# Designing a minibinder against a bacterial HIT domain-containing protein

The site on this bacterial HIT domain-containing protein posed a mixed chemical problem. Hydrophobic side chains lay among acidic and basic ones, with much of the surface built from loops. A binder had to cover the greasy patches while offering partners to the charges and backbone groups it buried.

Target sequence: MKEDKSKCILCEEVDIDFRKKHPRWIADLRVSTAFLASNQICRGYTVLIYNKAHVTELFQLEKEDRTAFLEDSVKVAKAIYDAYHPHKMNYELLGNLVPHLHWHIIPRQKKDPLELHWPIWGKDYTEVRLSDEEYGEIIKEIKAHLL

Starting 66-residue minibinder: MSKDAEDALLDLFARNPEVYEIIAKSSNPFDEVVASFLALARSKGLDVTEDDVRDFVRLYGSDMAQ

In silico complex, binder last:
């Protein structure tokens, strides 16, 4: 029997024994875990990973868990909004490469490199990586607005 | 994982589109991703350990998942 060999890379990232040691961990929400993305093309870009099981489609969740997963995205998006005052929050549930449910929560500014109206996935640009100190500062700012 | 290993693996990821094929396999099992990424890293001459690659995949999994 194939124990653990079917676990995906996002299952490993949200593992209960690992996720809080992750240097970009922000918080555990009700059914998901938030990590600051390493690519900060849009300051505050955060990934929110469903943490209760390997689930790949919203309709596979029980209604209570599906509702909580959406509410988790709302809480995180509001915290980012309050920290950075973007023009628009983008909420993207994709999964073409790794289907395990995860939100991309992306704060868009009118002057960001993607010219506001393009998603980050359809344009060529150089990813923005920061120092460990700068990541820590962003995480602290977002955490200050959660709750 | 050392900062040197982390930087080398990030550069490998950025420069090699084969990494997306490794990630996009239908099963996406962690151990298979680690094994394939380690093989890619060694084919490019990187001196990284299996533990370095395991740490990398755990720390950057969500950045590799689109």
């Amino acid at each position: 029997m194939k124990e653990d060999k079917s676990k995906c890379i996002l299952c490993e990232e949200v593992d209960i024994d690992f996720r809080k040691k992750h240097p970009r961990w922000i918080a555990d929400l009700r059914v998901s875990t938030a990590f600051l993305a390493s690519n900060q093309i849009c300051r505050g870009y955060t990934v929110l990973i469903y943490n209760k099981a390997h689930v790949t489609e919203l309709f596979q969740l029980e209604k209570e868990d599906r509702t909580a997963f959406l509410e988790d995205s709302v809480k995180v998006a509001k915290a980012i909004y309050d920290a950075y005052h973007p023009h628009k929050m983008n909420y993207e549930l994709l999964g073409n490469l790794v289907p395990h449910l995860h939100w991309h929560i992306i704060p868009r500014q009118k002057k960001d490199p993607l010219e506001l109206h393009w998603p980050i996935w359809g344009k060529d640009y150089t990813e923005v990586r920061l120092s460990d100190e700068e990541y820590g500062e962003i995480i602290k700012e977002i955490k200050a607005h959660l709750l | 994982m050392s900062k040197d290993a982390e930087d080398a693996l990030l550069d490998l990821f950025a420069r090699n589109p084969e990494v997306y094929e490794i990630i996009a396999k239908s099963s996406n099992p962690f151990d298979e991703v680690v094994a394939s990424f380690l093989a890619l890293a060694r084919s490019k001459g990187l001196d990284v350990t299996e533990d370095d690659v395991r740490d990398f995949v755990r720390l950057y999994g969500s950045d590799m998942a689109q």

All structures were modelled, and every verdict on binding was a prediction drawn from them, not a measurement. Each variant was compared with the parent sequence, meaning the best design up to that point. Substituted residues always belong to the binder, and their contact partners to the target.

## K3R + F30R + R58I

Binder K3 formed a salt bridge with target D132. F30 packed on target I9 and E12, while R58 paired with E12 and lay against F18. The variant ranked far lower. R30 took over the bridge to E12 but left I9, R3 found no steady partner, and I58 only grazed the surface. One new charge pair apparently could not replace two others and the lost packing.

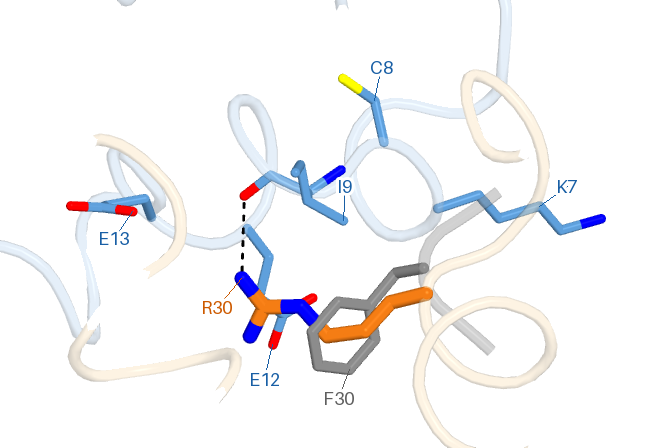
F30R near target K7, I9 and E12, with the old side chain gray, the new one orange and target residues blue. Each close-up shows one of several predicted models, with close polar atoms joined by dashes; only those that persist from model to model count as bonds in the text.

## Y20L + G61M

Binder Y20 rested on target L97, and the G61 backbone hydrogen-bonded to target E13. These substitutions were predicted to diminish binding. L20 kept its contact and M61 reached I9, but backbone bonds to E13 and the salt bridges to R24 and D132 disappeared. The long methionine may have displaced the binder's fourth helix.

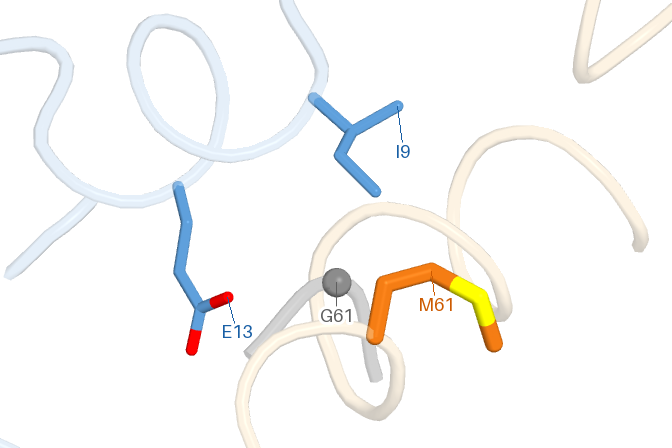
G61M beside target I9 and E13.

## I23T + D63F + Q66N

Binder I23 packed on target L97, D63 engaged target R24 and S38, and Q66 touched G95, L97 and W121. In silico, the variant underperformed by a wide margin. N66 preserved the glutamine's contacts, whereas T23 barely reached L97 and F63 had no lasting partner. Losing the aspartate's salt bridge and hydrogen bonds was a plausible cause, as was the thinner packing.

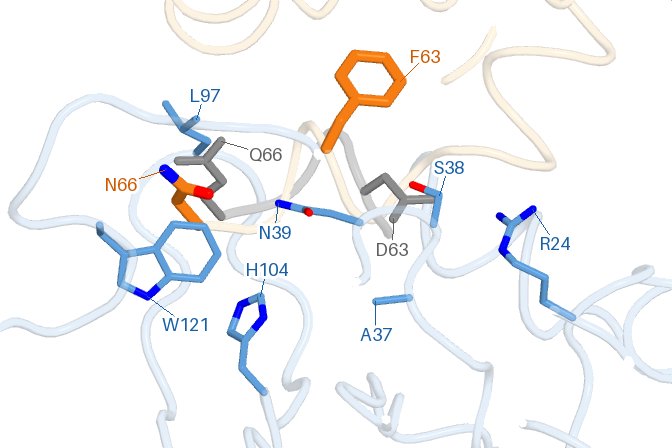
Q66N and D63F with target R24, S38, L97 and W121.

## D31N + V33E

Binder D31 only brushed target K5, while V33 packed on target I9. The pair was predicted to be harmful. N31 made no steady contact, and binder L59 slipped off F18. E33 still touched I9, but a carboxylate was probably a poor neighbour for that hydrocarbon side chain.

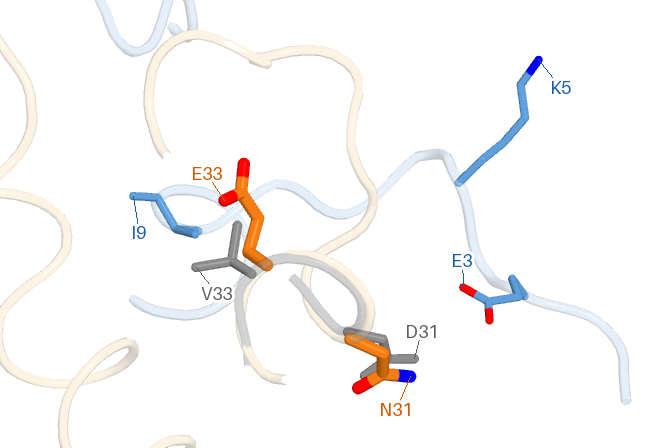
V33E and D31N near target K5 and I9.

## L10E + F30L

Binder L10 lay against target R129. F30, besides packing on I9 and E12, shared a backbone hydrogen bond with target K7. This variant ranked lower. E10 gained a salt bridge to R129, but L30 retained only E12, suggesting that the new bridge did not repay the loss of I9 and K7.

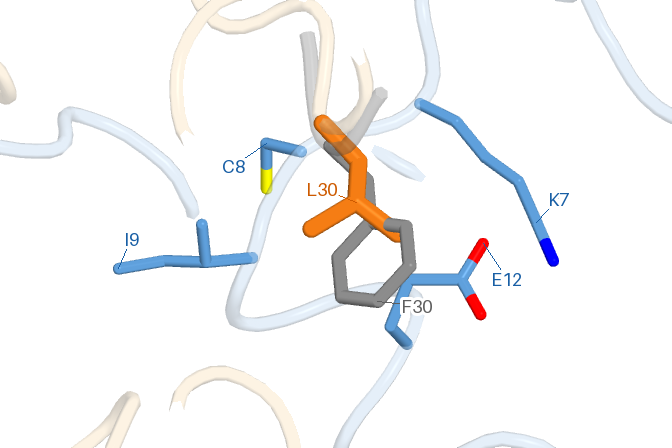
F30L beside target K7, I9 and E12.

## F30I + Y60K + D63Y

Binder F30 covered target I9 and E12, Y60 packed on target S38, and D63 bound both S38 and R24. The combination was predicted to diminish binding sharply. The model could not place the binder reliably, so no contacts were available to explain the result.

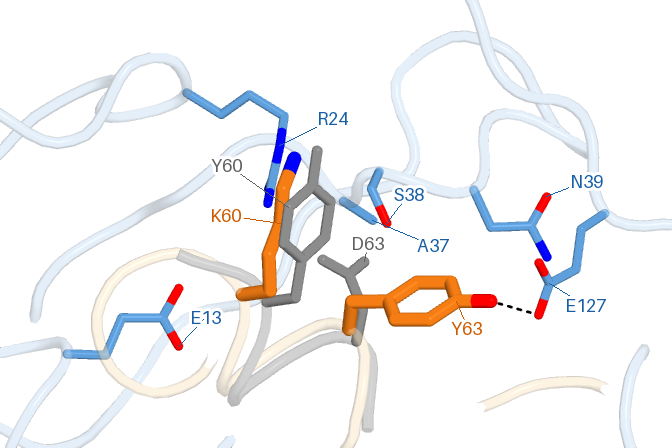
D63Y and Y60K near target R24, S38 and N39.

## V57W + R58Y + Y60H

In the binder's fourth helix, V57 touched target I9, R58 met E12 and F18, and Y60 leaned on S38. The variant ranked far below the parent sequence. W57 stayed on I9, H60 hydrogen-bonded to S38, and Y58 bonded to the backbone of F18 and H22. However, the E12 salt bridge vanished and binder L59 lost F18 and H22, so the bulkier rings may have unseated their neighbour.

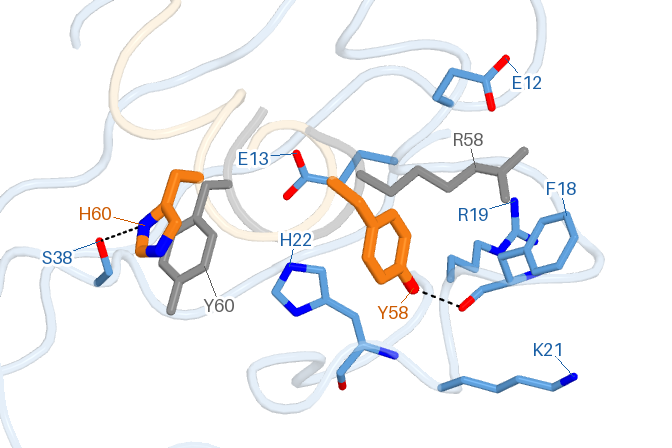
R58Y and Y60H with target E12, F18, H22 and S38.

## N28Q + F30M + D63V

Binder N28 skimmed the target loops around K7 and V98, F30 sat on I9 and E12, and D63 bridged to R24. These changes were predicted to be very harmful. Q28 remained peripheral and M30 reproduced the ring's contacts. V63 merely packed on S38, which pointed to its missing polar bonds, although binder K3 and L59 also lost contacts.

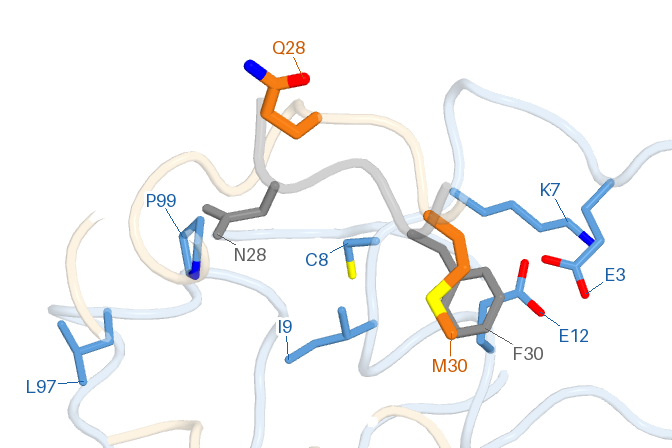
F30M and N28Q near target K7, I9, E12 and L97.

## K3H + G61R + Q66I

Binder K3 paired with target D132, G61 bonded to E13, and Q66 lay on L97 and W121. The variant underperformed badly in silico. No dependable binding geometry emerged, leaving the cause unresolved.

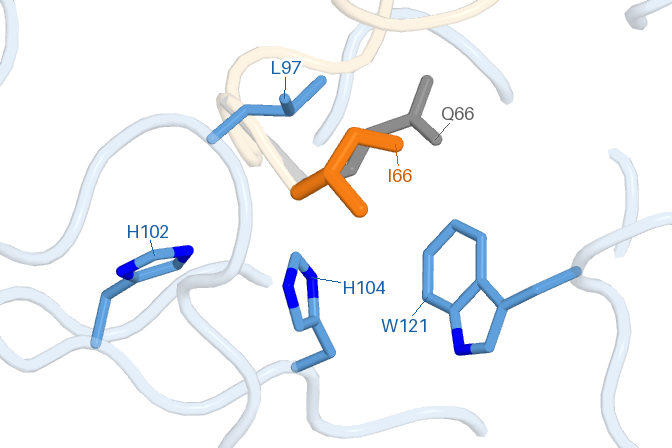
Q66I near target L97, H104 and W121.

## L59Y + G61A

Binder L59 packed on target F18, H22 and P23, with backbone bonds to H22 and R24, while G61 bonded to E13. The variant ranked higher and became the parent sequence. Y59 kept those contacts except F18, and A61 traded its hydrogen bond for packing on I9 and E13. A methyl group may have fitted where longer side chains did not, and alanine also favors helices, though neither substitution was tested alone.

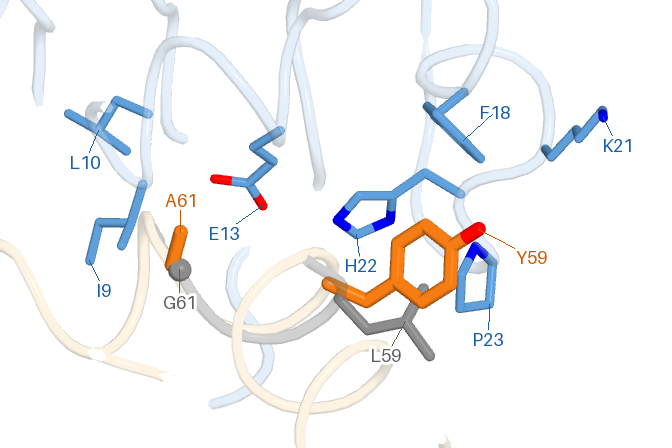
L59Y and G61A with target I9, E13, F18 and H22.

## N28S + P29A + Y59L

Binder N28 and P29 only grazed target K7, and Y59 rested on H22 and P23. Together the substitutions were predicted to boost binding, and all were carried forward. S28 formed a backbone hydrogen bond with I9 and packed on V98, A29 stayed marginal, and the restored L59 recovered F18. Removing proline may have let the loop settle against the target, but the regained packing could also have contributed.

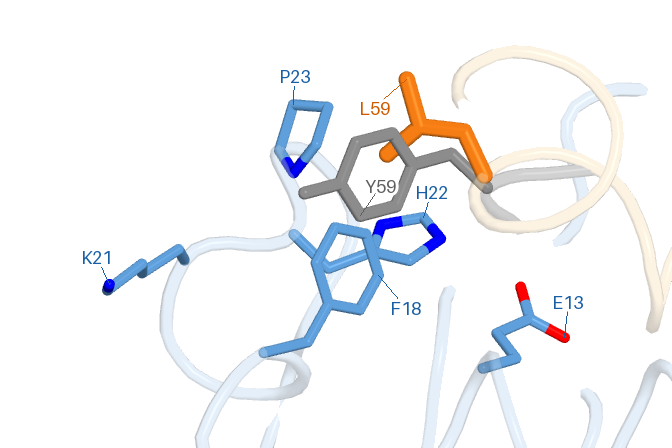
Y59L beside target F18, H22 and P23.

## R58K + A65F

Binder R58 held its salt bridge to target E12, and A65 nestled against target L10, V98 and H102. This variant underperformed in silico. K58 kept its packing but lost the bridge, while F65 shifted to I9, L97 and V98. Binder A61 and Q66 also shed contacts, hinting that the ring crowded the binder's tail, despite gains in the first helix.

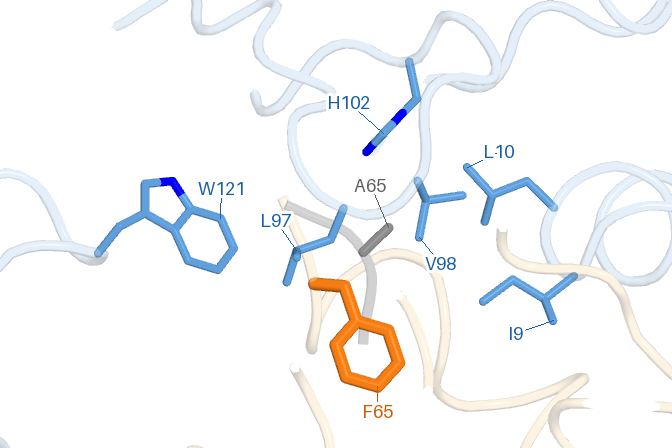
A65F among target I9, L10, L97, V98 and H102.

## F13K + S28D

Binder F13 had no steady partner, whereas S28 bonded to target I9 and packed on V98. The pair was predicted to be helpful and entered the parent sequence. K13 formed a salt bridge with target E127. D28 made only glancing contact, but binder S27 took over the I9 bond and added one to the L97 backbone. Either the new charge pair or the rearranged loop could explain the gain.

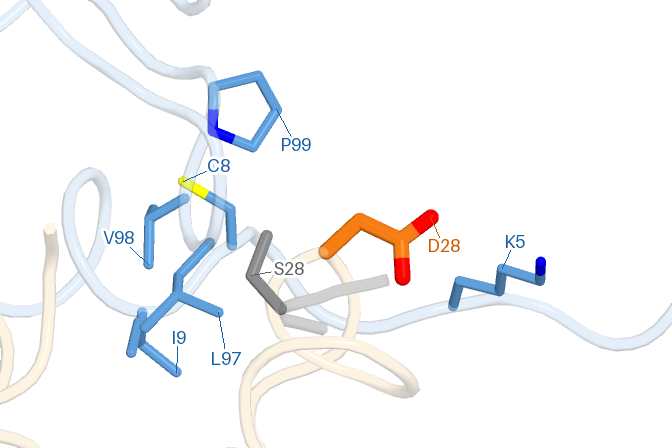
S28D near target K5, I9, L97 and V98.

## Y20F + D31I + D63N

Binder Y20 packed on target L97, D31 now engaged S6, and D63 still bound R24 and S38. The result ranked much lower. F20 and I31 had no steady contacts, and binder S27 lost its hydrogen bonds. N63 kept a bond to S38 but, being neutral, could not form the R24 salt bridge. Charge probably mattered here, though the other losses clouded the comparison.

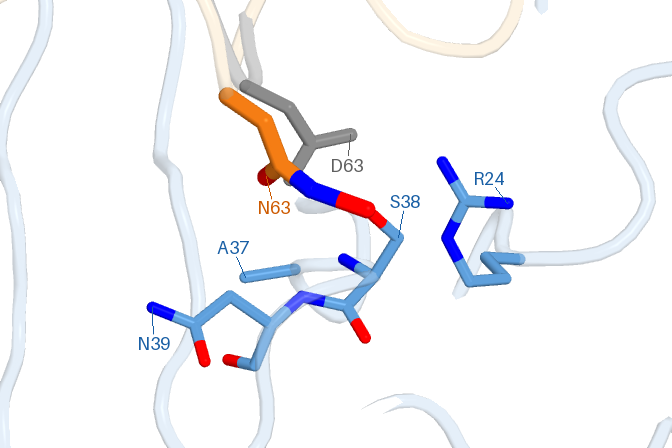
D63N beside target R24, S38 and N39.

## K3R + Y60Q

Binder K3 paired with target D132, and Y60 packed on S38. Binding was predicted to diminish. R3 kept the salt bridge, but Q60 hardly touched the target, and binder Q66 lost backbone bonds to N96 and L97. The missing aromatic packing seemed the likelier cause.

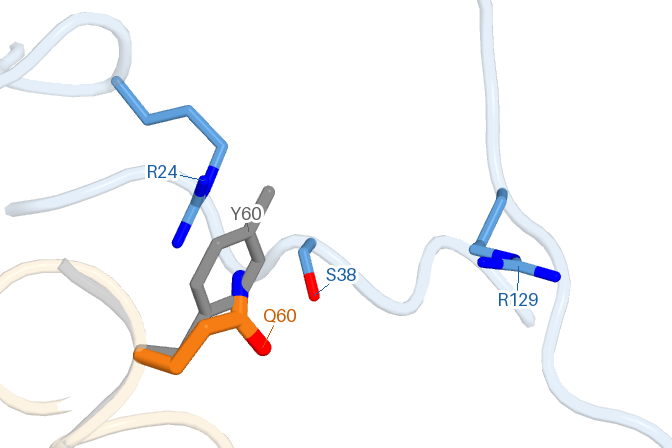
Y60Q near target R24, S38 and R129.

## R58Y + L59D + S62I

Binder R58 bridged to target E12, L59 covered F18, H22 and P23, and S62 hydrogen-bonded to E13 while touching V47. The variant ranked below the parent sequence. Y58 found backbone partners but gave up the bridge, D59 packed only on P23, and I62 exchanged its hydrogen bonds for packing on E13, F35 and V47. The swaps probably left target acids poorly paired and put a charge beside a hydrophobic patch.

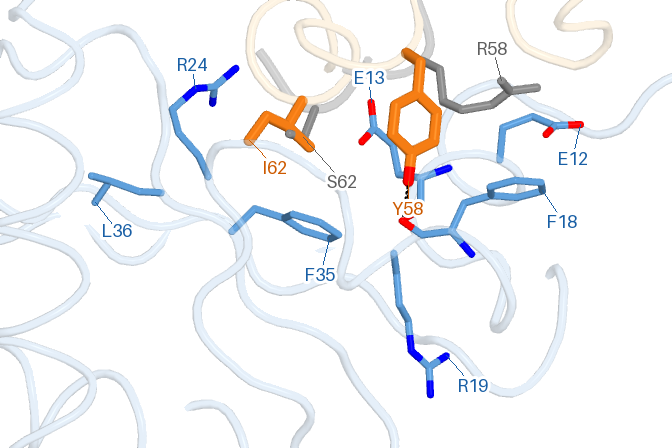
S62I and R58Y with target E12, E13, F18 and F35.

## What the target favored

The best design carried F13K + N28D + P29A + G61A relative to the start. It ranked far higher than the starting design, with a confidently predicted interface.

Final sequence: MSKDAEDALLDLKARNPEVYEIIAKSSDAFDEVVASFLALARSKGLDVTEDDVRDFVRLYASDMAQ

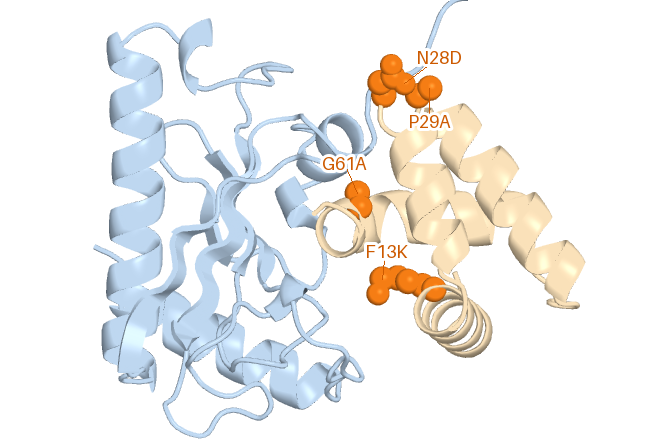
The final complex, with the target pale blue, the binder pale orange and side chains that differ from the start as orange spheres.

Because substitutions always came in groups, these preferences remained inferences. The predictions favored hydrophobic cover for target I9 from binder I23, F30, V33 and V57, for target L97 from Y20 and I23, and for target F18 from L59. Small residues suited binder positions 61 and 65, and tyrosine suited position 60. The loop at S27 and the terminal Q66 supplied backbone hydrogen bonds.

Around that packing, the models favored complementary polar groups: binder D63 for target R24 and S38, R58 for target E12, S62 for target E13, and lysines at 3 and 13 for target D132 and E127. Every variant that replaced D63 ranked far lower, and every one that replaced F30 or R58 also fell. The predictions argued against neutralizing position 63, adding bulk at 61 or 65, and trading hydrophobic cover for charge at 30, 33 or 59.